User: The target is the protein with UniProt accession A7UA95.

Target sequence: ASLSLLSISDLVPDLQFIFFWMSNAIEILYFIQQKSPAYMQTIELMDDKAGSKESLLSATISANEEAMTILEEVIMYTFQQCVYYITKTLYVVLPGLLDCNPFGTEPSSEQCRRAAGVCVCAVCVMPEAVRRVVSVFQTTSDLLQQYQVHSEIQSQMFAYLFFFTNVSLFNQLIDKGPARGWFQRSRVLQIQASVKILLDWAKGAGHNHLAQKFFAKFCSTVTILASPPQQLSQMSWKALCAEHPSLKPVQLHRILTQYQLMAELGPLPIWQPSSEDEAYIYRTVDLLESFENH

Starting binder: DPKEEVEAMLRAAERLLEEARKALEEGDFERAIELAEMAIYYIMKAMYEAEKYGTDSEVKLKLYEIMKKAEQILERALEELKK

The predicted pose of the binder on its target:
């Protein structure tokens, strides 16, 4: 198919233009913030009669506030435009993480042993689907650094991208997983490895804390699904909820239901939500379904 | 043959984790991270192969337990490196 037509590289010229203006607006905003107290102090030191000095001070405050408001609006607009283009690409490439095999045509066991000192690349190969996702994150990082975008804006951008990845993968797993066989244990283990490759990119790029916070729901889901039945069956409902706080009780119950079906375990009473949790389950499912046709 | 492959990957992971533990104790946190990461990928591949070829539950549980140990070493090394 035309996956190359959905590459982030096709959007780079547009993103460069937007990041250029965002970076300029941020720098001007910080310049005003840094210099405003000194300029206001200069006005306060002017030898003038009360009414004239107070009028100049008031006009300066008003002009500064208006300028900062406009710049903040430009920053927000350019940020939203970047996120729009990046997530449009990300939306197209993310489903591939659920269908790829990072353990595919791996080198032989003998070749892996001979490369023991640098064994990571010999044990797990980055599938093209994972490379496409990593490329979106890497290209974003490169552009943010190229235009020297302030670190807090960079963090907000990656926080949103991890959040988007989290929601997109979780919703697709829940919605399409039964029909696509994504809850089968061997498939879950492949998904786990593919996610690990993305998480390793996040660590190397300095975004581990953002990934841990905003990608947590999908990662917790995969962790549960990858657990051996003997280990998971020893955990009470309360313990599972405590270990996976990123999952709402209704979401955890839904995941465990899929796990029980694939592991051929009968229902376990300790994995049943309370009546209050059941009411919450009903409302949450309705909300998720109302957003899926976006 | 598949059982031998899983057991070989488990042994490789165990050696890597022992080396990672020593690196952590010696204060070489970057090496500990690298070794723990390598071990985790061996364990993930072993888990996949064990599931695909239906090895017994004792091996699968052992792989789960060593994965938890590997993650603990990795997390500790990452925390120490931040200092």
């Amino acid at each position: 198919a035309s996956l190359s037509l959905l590459s982030i590289s096709d959007l780079v010229p547009d993103l460069q233009f937007i990041f250029f203006w965002m970076s300029n607006a941020i720098e001007i905003l910080y310049f005003i913030q840094q210099k405003s107290p000194a300029y206001m102090q200069t006005i306060e030191l002017m030898d003038d009669k009360a009414g004239s000095k107070e009028s100049l001070l008031s006009a300066t405050i008003s002009a500064n506030e208006e300028a900062m408001t406009i710049l903040e609006e430009v920053i927000m607009y350019t940020f939203q435009q970047c996120v729009y283009y990046i997530t449009k690409t990300l939306y197209v490439v993310l489903p591939g993480l659920l269908d790829c095999n990072p353990f595919g045509t791996e080198p032989s066991s003998e070749q892996c042993r001979r490369a023991a000192g640098v064994c990571v690349c010999a044990v797990c190969v980055m599938p093209e689907a994972v490379r496409r996702v990593v490329s979106v994150f890497q290209t974003t990082s490169d552009l943010l650094q190229q235009y020297q975008v302030h670190s807090e804006i960079q963090s907000q951008m990656f926080a949103y991208l991890f959040f988007f990845t989290n929601v997109s993968l979780f919703n697709q797993l829940i919605d399409k997983g039964p029909a696509r066989g994504w809850f089968q244990r061997s498939r879950v283990l492949q998904i786990q490895a593919s996610v690990k490759i993305l998480l390793d990119w996040a660590k190397g790029a300095g975004h581990n804390h953002l990934a841990q916070k905003f990608f947590a729901k999908f990662c917790s889901t995969v962790t549960i699904l990858a657990s051996p039945p003997q280990q998971l069956s020893q955990m009470s409902w309360k313990a599972l909820c405590a270990e996976h706080p990123s999952l709402k009780p209704v979401q955890l119950h839904r995941i465990l239901t899929q796990y029980q079906l694939m592991a051929e375990l009968g229902p376990l009473p300790i994995w049943q939500p309370s009546s209050e949790d059941e009411a919450y389950i009903y409302r949450t499912v309705d909300l998720l379904e109302s957003f899926e046709n976006h | 043959d598949p059982k031998e492959e899983v057991e070989a990957m488990l042994r490789a992971a165990e050696r890597l984790l022992e080396e990672a533990r020593k690196a952590l104790e010696e204060g070489d946190f970057e090496r500990a991270i690298e070794l723990a990461e390598m071990a985790i990928y061996y364990i993930m591949k072993a888990m996949y192969e064990a599931e695909k070829y239906g090895t017994d539950s004792e091996v699968k549980l052992k792989l789960y337990e060593i994965m938890k140990k590997a993650e603990q070493i990795l997390e500790r090394a990452l925390e120490e490196l931040k200092k």

Model: Every structure and binding outcome described here is a computed prediction, not a measurement.

User: The first trial changes binder helix 2, with Y to H at position 41 and Y to S at position 48. Is the pair worth keeping?

Model: No, predicted binding declines sharply. Binder Y41 lies against target C124, K196 and I197 and hydrogen-bonds to D200, while binder Y48 rests on target F103 and S186 and hydrogen-bonds to Q190. With both replaced, the binder cannot be placed reliably, and the two effects cannot be separated. The start remains the parent sequence, the one each trial builds on.

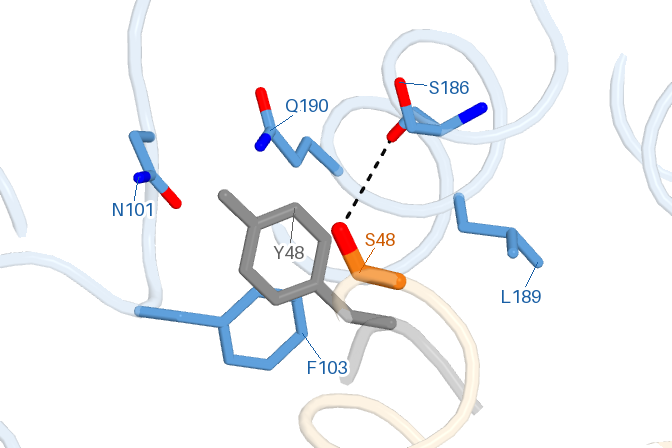
Y to S at position 48, with the old side chain gray, the new one orange, and target residues including F103, S186 and Q190 blue. Only one of the repeated predictions is pictured each time, with dashes for its possible hydrogen bonds; only those that persist from model to model count as bonds in the text.

User: In which direction does L to Q at position 78, in helix 3, push binding?

Model: Nowhere; predicted binding stays about level. Binder L78 leans on target K203, which the neutral glutamine only grazes. The parent sequence stays.

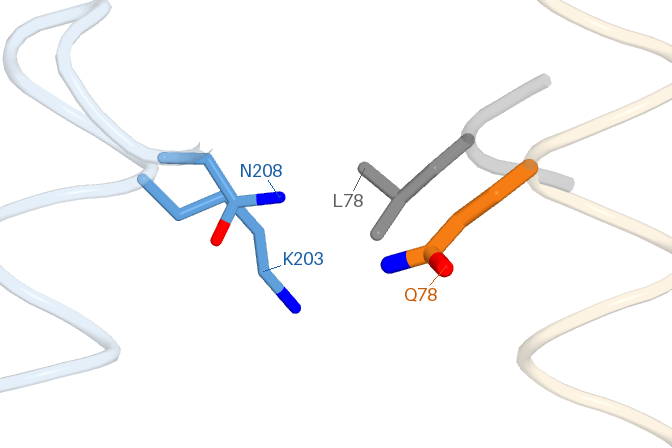
L to Q at position 78, with target K203 and N208.

User: True or false: Y to N at position 48 would outperform the parent sequence.

Model: False, it is predicted to do far worse. Replacing the tyrosine that meets target F103, S186 and Q190 is enough to leave the binding position uncertain. Asparagine can form hydrogen bonds, but probably lacks the reach and broad surface needed here. Binder Y48 stays.

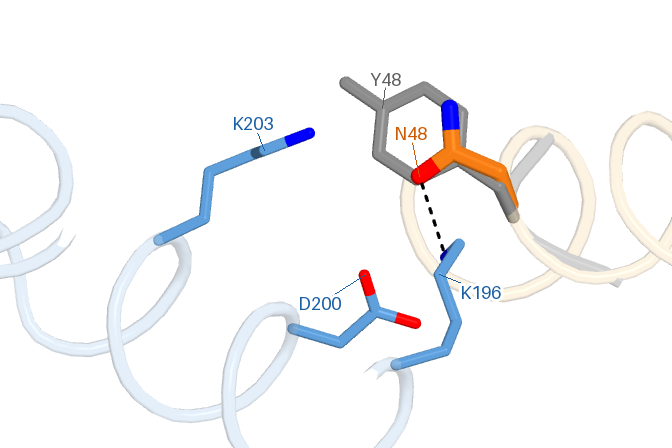
Y to N at position 48, with the parent overlaid on the variant's pose beside target K196, D200 and K203.

User: Would L to E at position 78 be worth adopting?

Model: Yes, predicted binding improves. Binder E78 keeps leucine's contact with target K203 and adds a salt bridge to it, although binder I40 loses touch with target K196. Since the similarly sized glutamine brings no gain, the negative charge is the likely cause. E78 joins the parent sequence.

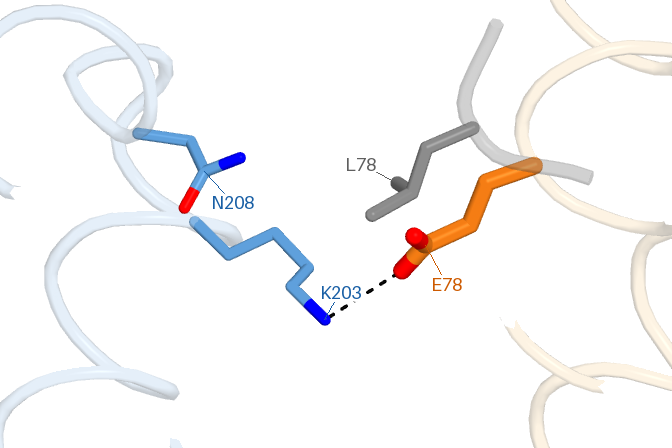
L to E at position 78, with target K203 and N208.

User: Which way does binding move with M to V at position 44 and E to I at position 51, both in helix 2?

Model: Steeply downward, in the prediction. Binder M44 nestles among target F103, Q192, A193 and K196, and binder E51 forms a salt bridge with target R185. The variant sits differently, its V44 against target A67, I70 and L71 and its I51 against target W21, V74, Y77 and T78. Lost reach, lost charge or both may undo the original fit. Neither substitution is kept.

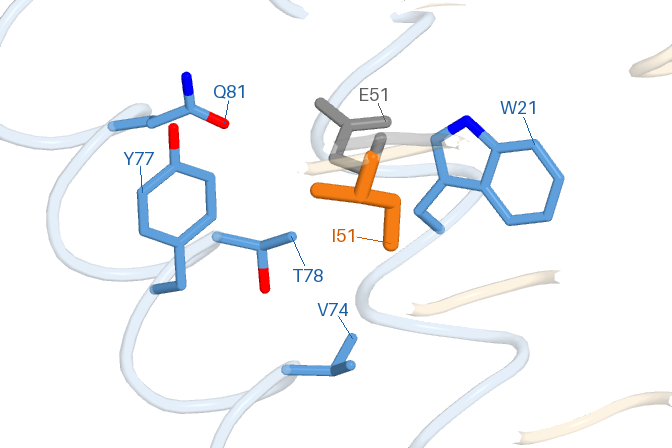
E to I at position 51, with the parent overlaid on the variant's pose beside target W21, V74, Y77 and T78.

User: True or false: Y to F at position 41 would beat the parent sequence.

Model: False, the two are predicted to roughly tie. Removing the hydroxyl removes the hydrogen bond to target D200. The binder shifts, and the ring meets target E106, P107, V120 and C121 instead, so new contacts may offset the losses. Binder Y41 stays.

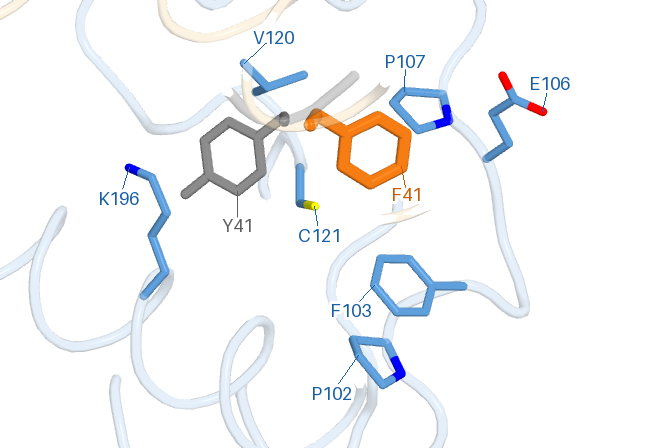
Y to F at position 41, with target E106, P107, V120 and C121.

User: Are K to R at position 45, in helix 2, and S to P at position 57, in helix 3, worth keeping?

Model: Yes, modelled binding improves. Like the lysine, binder R45 lies against target F103 and V123, but it also hydrogen-bonds to the V123 backbone. Binder position 57 only brushes target Q230 either way. The new bond is a plausible contributor, though neither substitution is tested alone. Both enter the parent sequence.

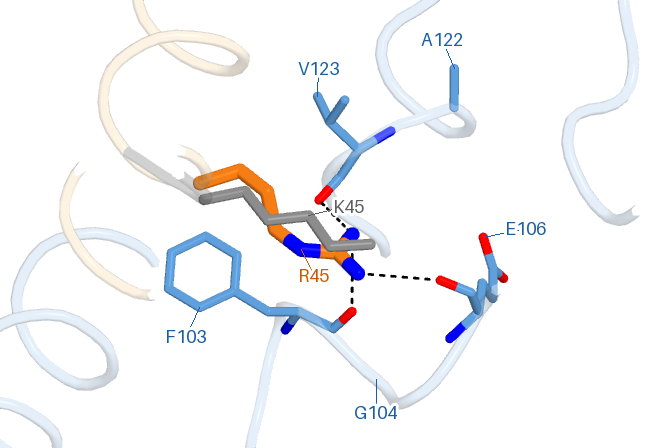
K to R at position 45, with target F103 and V123.

User: Where does E to Q at position 51 send binding?

Model: Downward, by prediction. Binder Q51 still touches target R185, S186 and L189, but trades the salt bridge for hydrogen bonds to target R185 and E264. This suggests that the arginine is better matched by an opposite charge. Binder E51 stays.

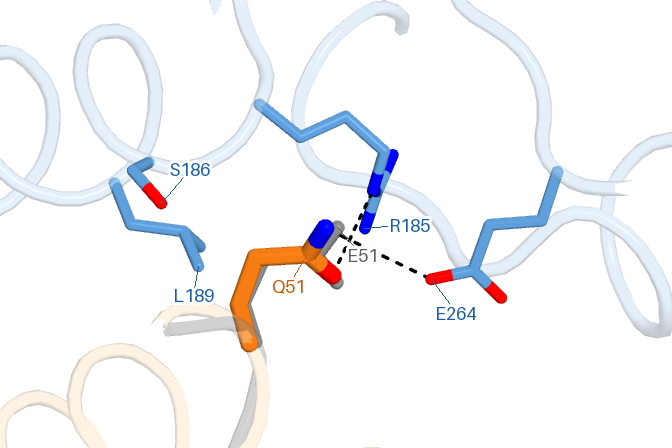
E to Q at position 51, with target R185, S186, L189 and E264.

User: True or false: combining L to W at position 16, Y to M at position 42 and P to L at position 57 would outperform the parent sequence.

Model: False, predicted binding is about equal. Binder position 16, in helix 1, has no lasting target contact either way. In helix 2, M42 gives up tyrosine's contact with target V123, and binder R45 loses its hydrogen bond there. Binder L57 settles against target Q230, perhaps compensating. None is carried forward.

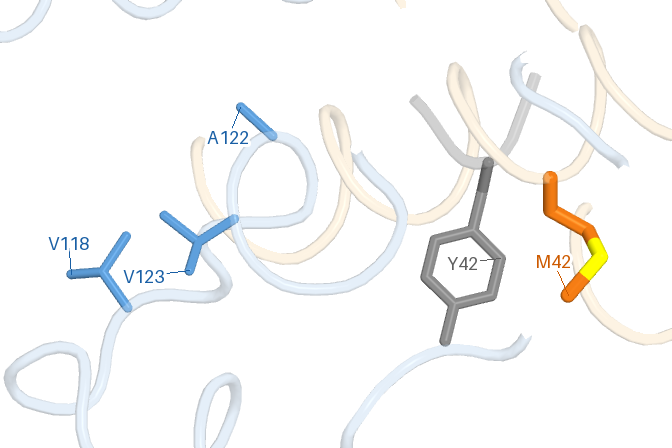
Y to M at position 42, with target V118, A122 and V123.

User: Would R to F at position 45 with Y to S at position 48 be worth adopting?

Model: No, expected binding falls a long way. Binder R45 and Y48 both touch target F103 and hydrogen-bond to target V123 and Q190, respectively; the variant has no dependable placement. Given the asparagine trial, losing the tyrosine could suffice, so phenylalanine's effect is unclear. The parent sequence stands.

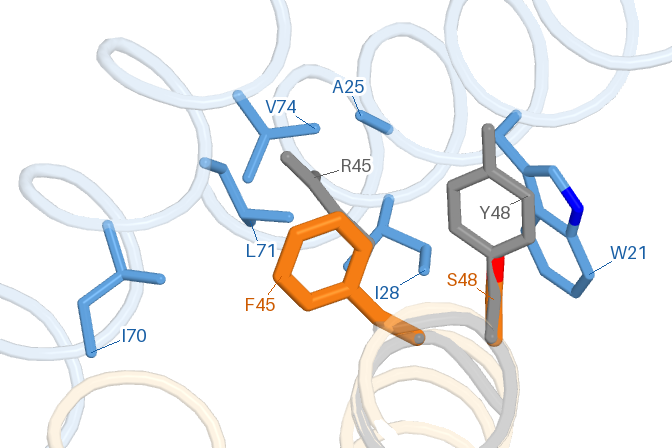
R to F at position 45 and Y to S at position 48, with the parent overlaid on the variant's pose beside target W21, I70, L71 and V74.

User: In which direction do M to Q at position 38, Y to L at position 42 and K to D at position 60 push binding?

Model: Slightly upward, as computed. In binder helix 2, Q38 drops methionine's contact with target V118, and L42 only skims target V123, where the tyrosine rests. In helix 3, K60 has no regular partner, whereas D60 forms a salt bridge with target R185 and touches target P228. That pairing may outweigh the lost packing, but it is not isolated. All three join the parent sequence.

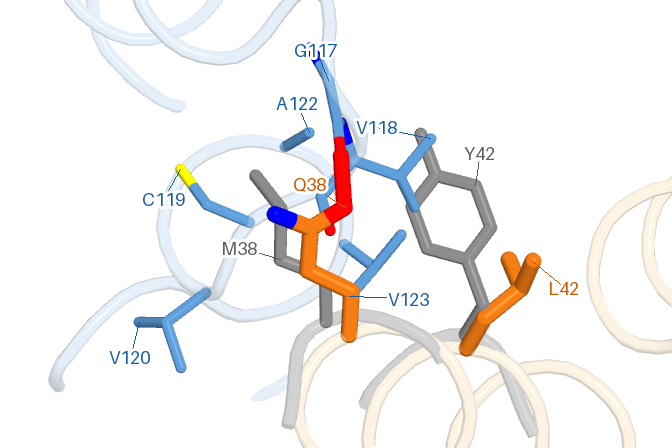
M to Q at position 38 and Y to L at position 42, with target V118, V120 and V123.

User: True or false: Y to K at position 41 with L to V at position 42 would bind better than the parent sequence.

Model: False, the prediction is roughly a tie. Binder K41 exchanges tyrosine's contacts for a salt bridge with target D200 and contact with target A122, while binder V42 meets target V120. Charge pairing may make up for the missing ring. Neither is kept.

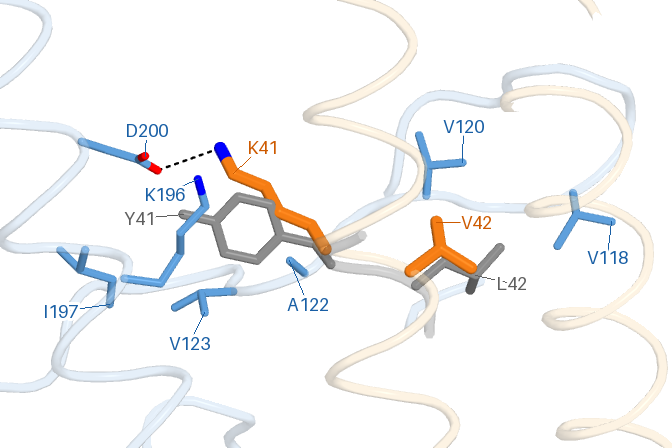
Y to K at position 41 and L to V at position 42, with target V120, A122 and D200.

User: Are Y to M at position 41, L to F at position 42 and Y to T at position 64 worth keeping together?

Model: No, predicted binding declines. Binder M41 touches target V123 and C124 but lacks the hydrogen bond to D200, while binder F42 covers target V120 and V123. In helix 3, T64 keeps tyrosine's contact with target P228 but not Q231. The binder also shifts, and its E37 loses the salt bridge to target K196. No single substitution can be blamed, and the parent sequence stays.

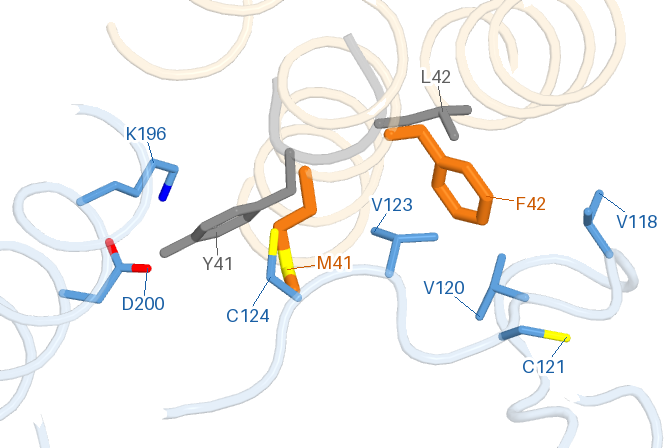
Y to M at position 41 and L to F at position 42, with target V120, V123, C124 and D200.

User: Which way do E to D at position 37 and Q to I at position 38, in helix 2, move binding?

Model: Neither way; modelled binding hardly changes. Binder E37 pairs with target K196 and K203, whereas the shorter D37 pairs only with K196; both sit near the like charge of target D200. Binder I38 adds contact with target V120, possibly balancing the loss. Neither is adopted.

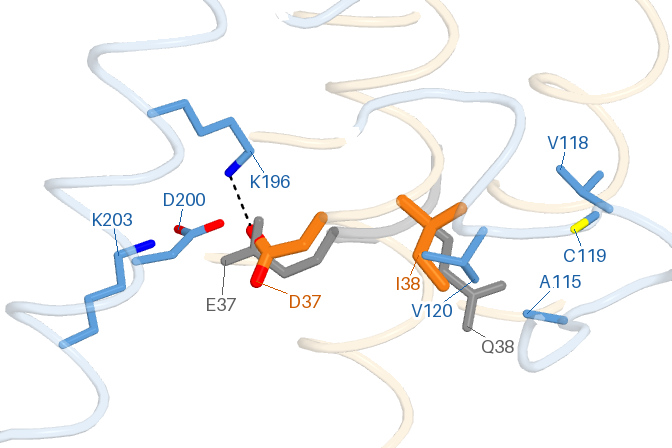
E to D at position 37 and Q to I at position 38, with target V120, K196, D200 and K203.

User: Which design ranks highest, and what does this target want from a binder?

Model: The design carrying Q38, L42, R45, P57, D60 and E78 is predicted to bind far better than the start: DPKEEVEAMLRAAERLLEEARKALEEGDFERAIELAEQAIYLIMRAMYEAEKYGTDPEVDLKLYEIMKKAEQILERAEEELKK

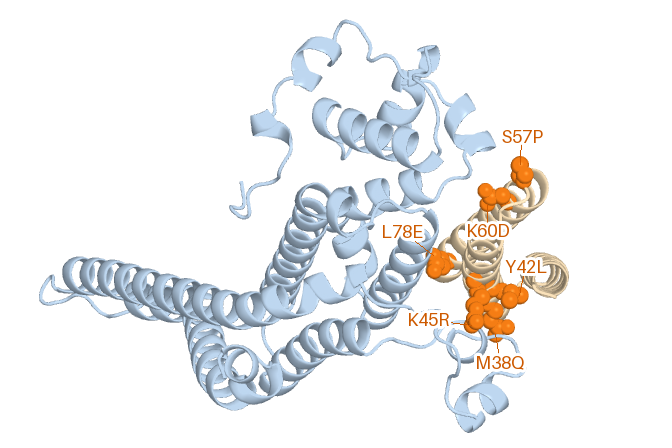
The whole complex, with the target pale blue, the binder pale orange and side chains that differ from the start as orange spheres.

The predictions favor an interface built on binder helix 2, with tyrosine at 48 against target F103 and Q190. Methionine at 44 and arginine at 45 also appear suitable, on evidence from combined substitutions. Acidic side chains are favored opposite the target's basic ones: binder E51, and probably D60, at target R185, and binder E78 at target K203.

Binder positions 38, 42 and 57 look more permissive. Position 37 appears to accept either acid, and 41 tolerates phenylalanine or, alongside V42, lysine. The predictions argue against small polar residues at 48, removing the charge at 51 and, less certainly, replacing the tyrosines at 41 and 64 together.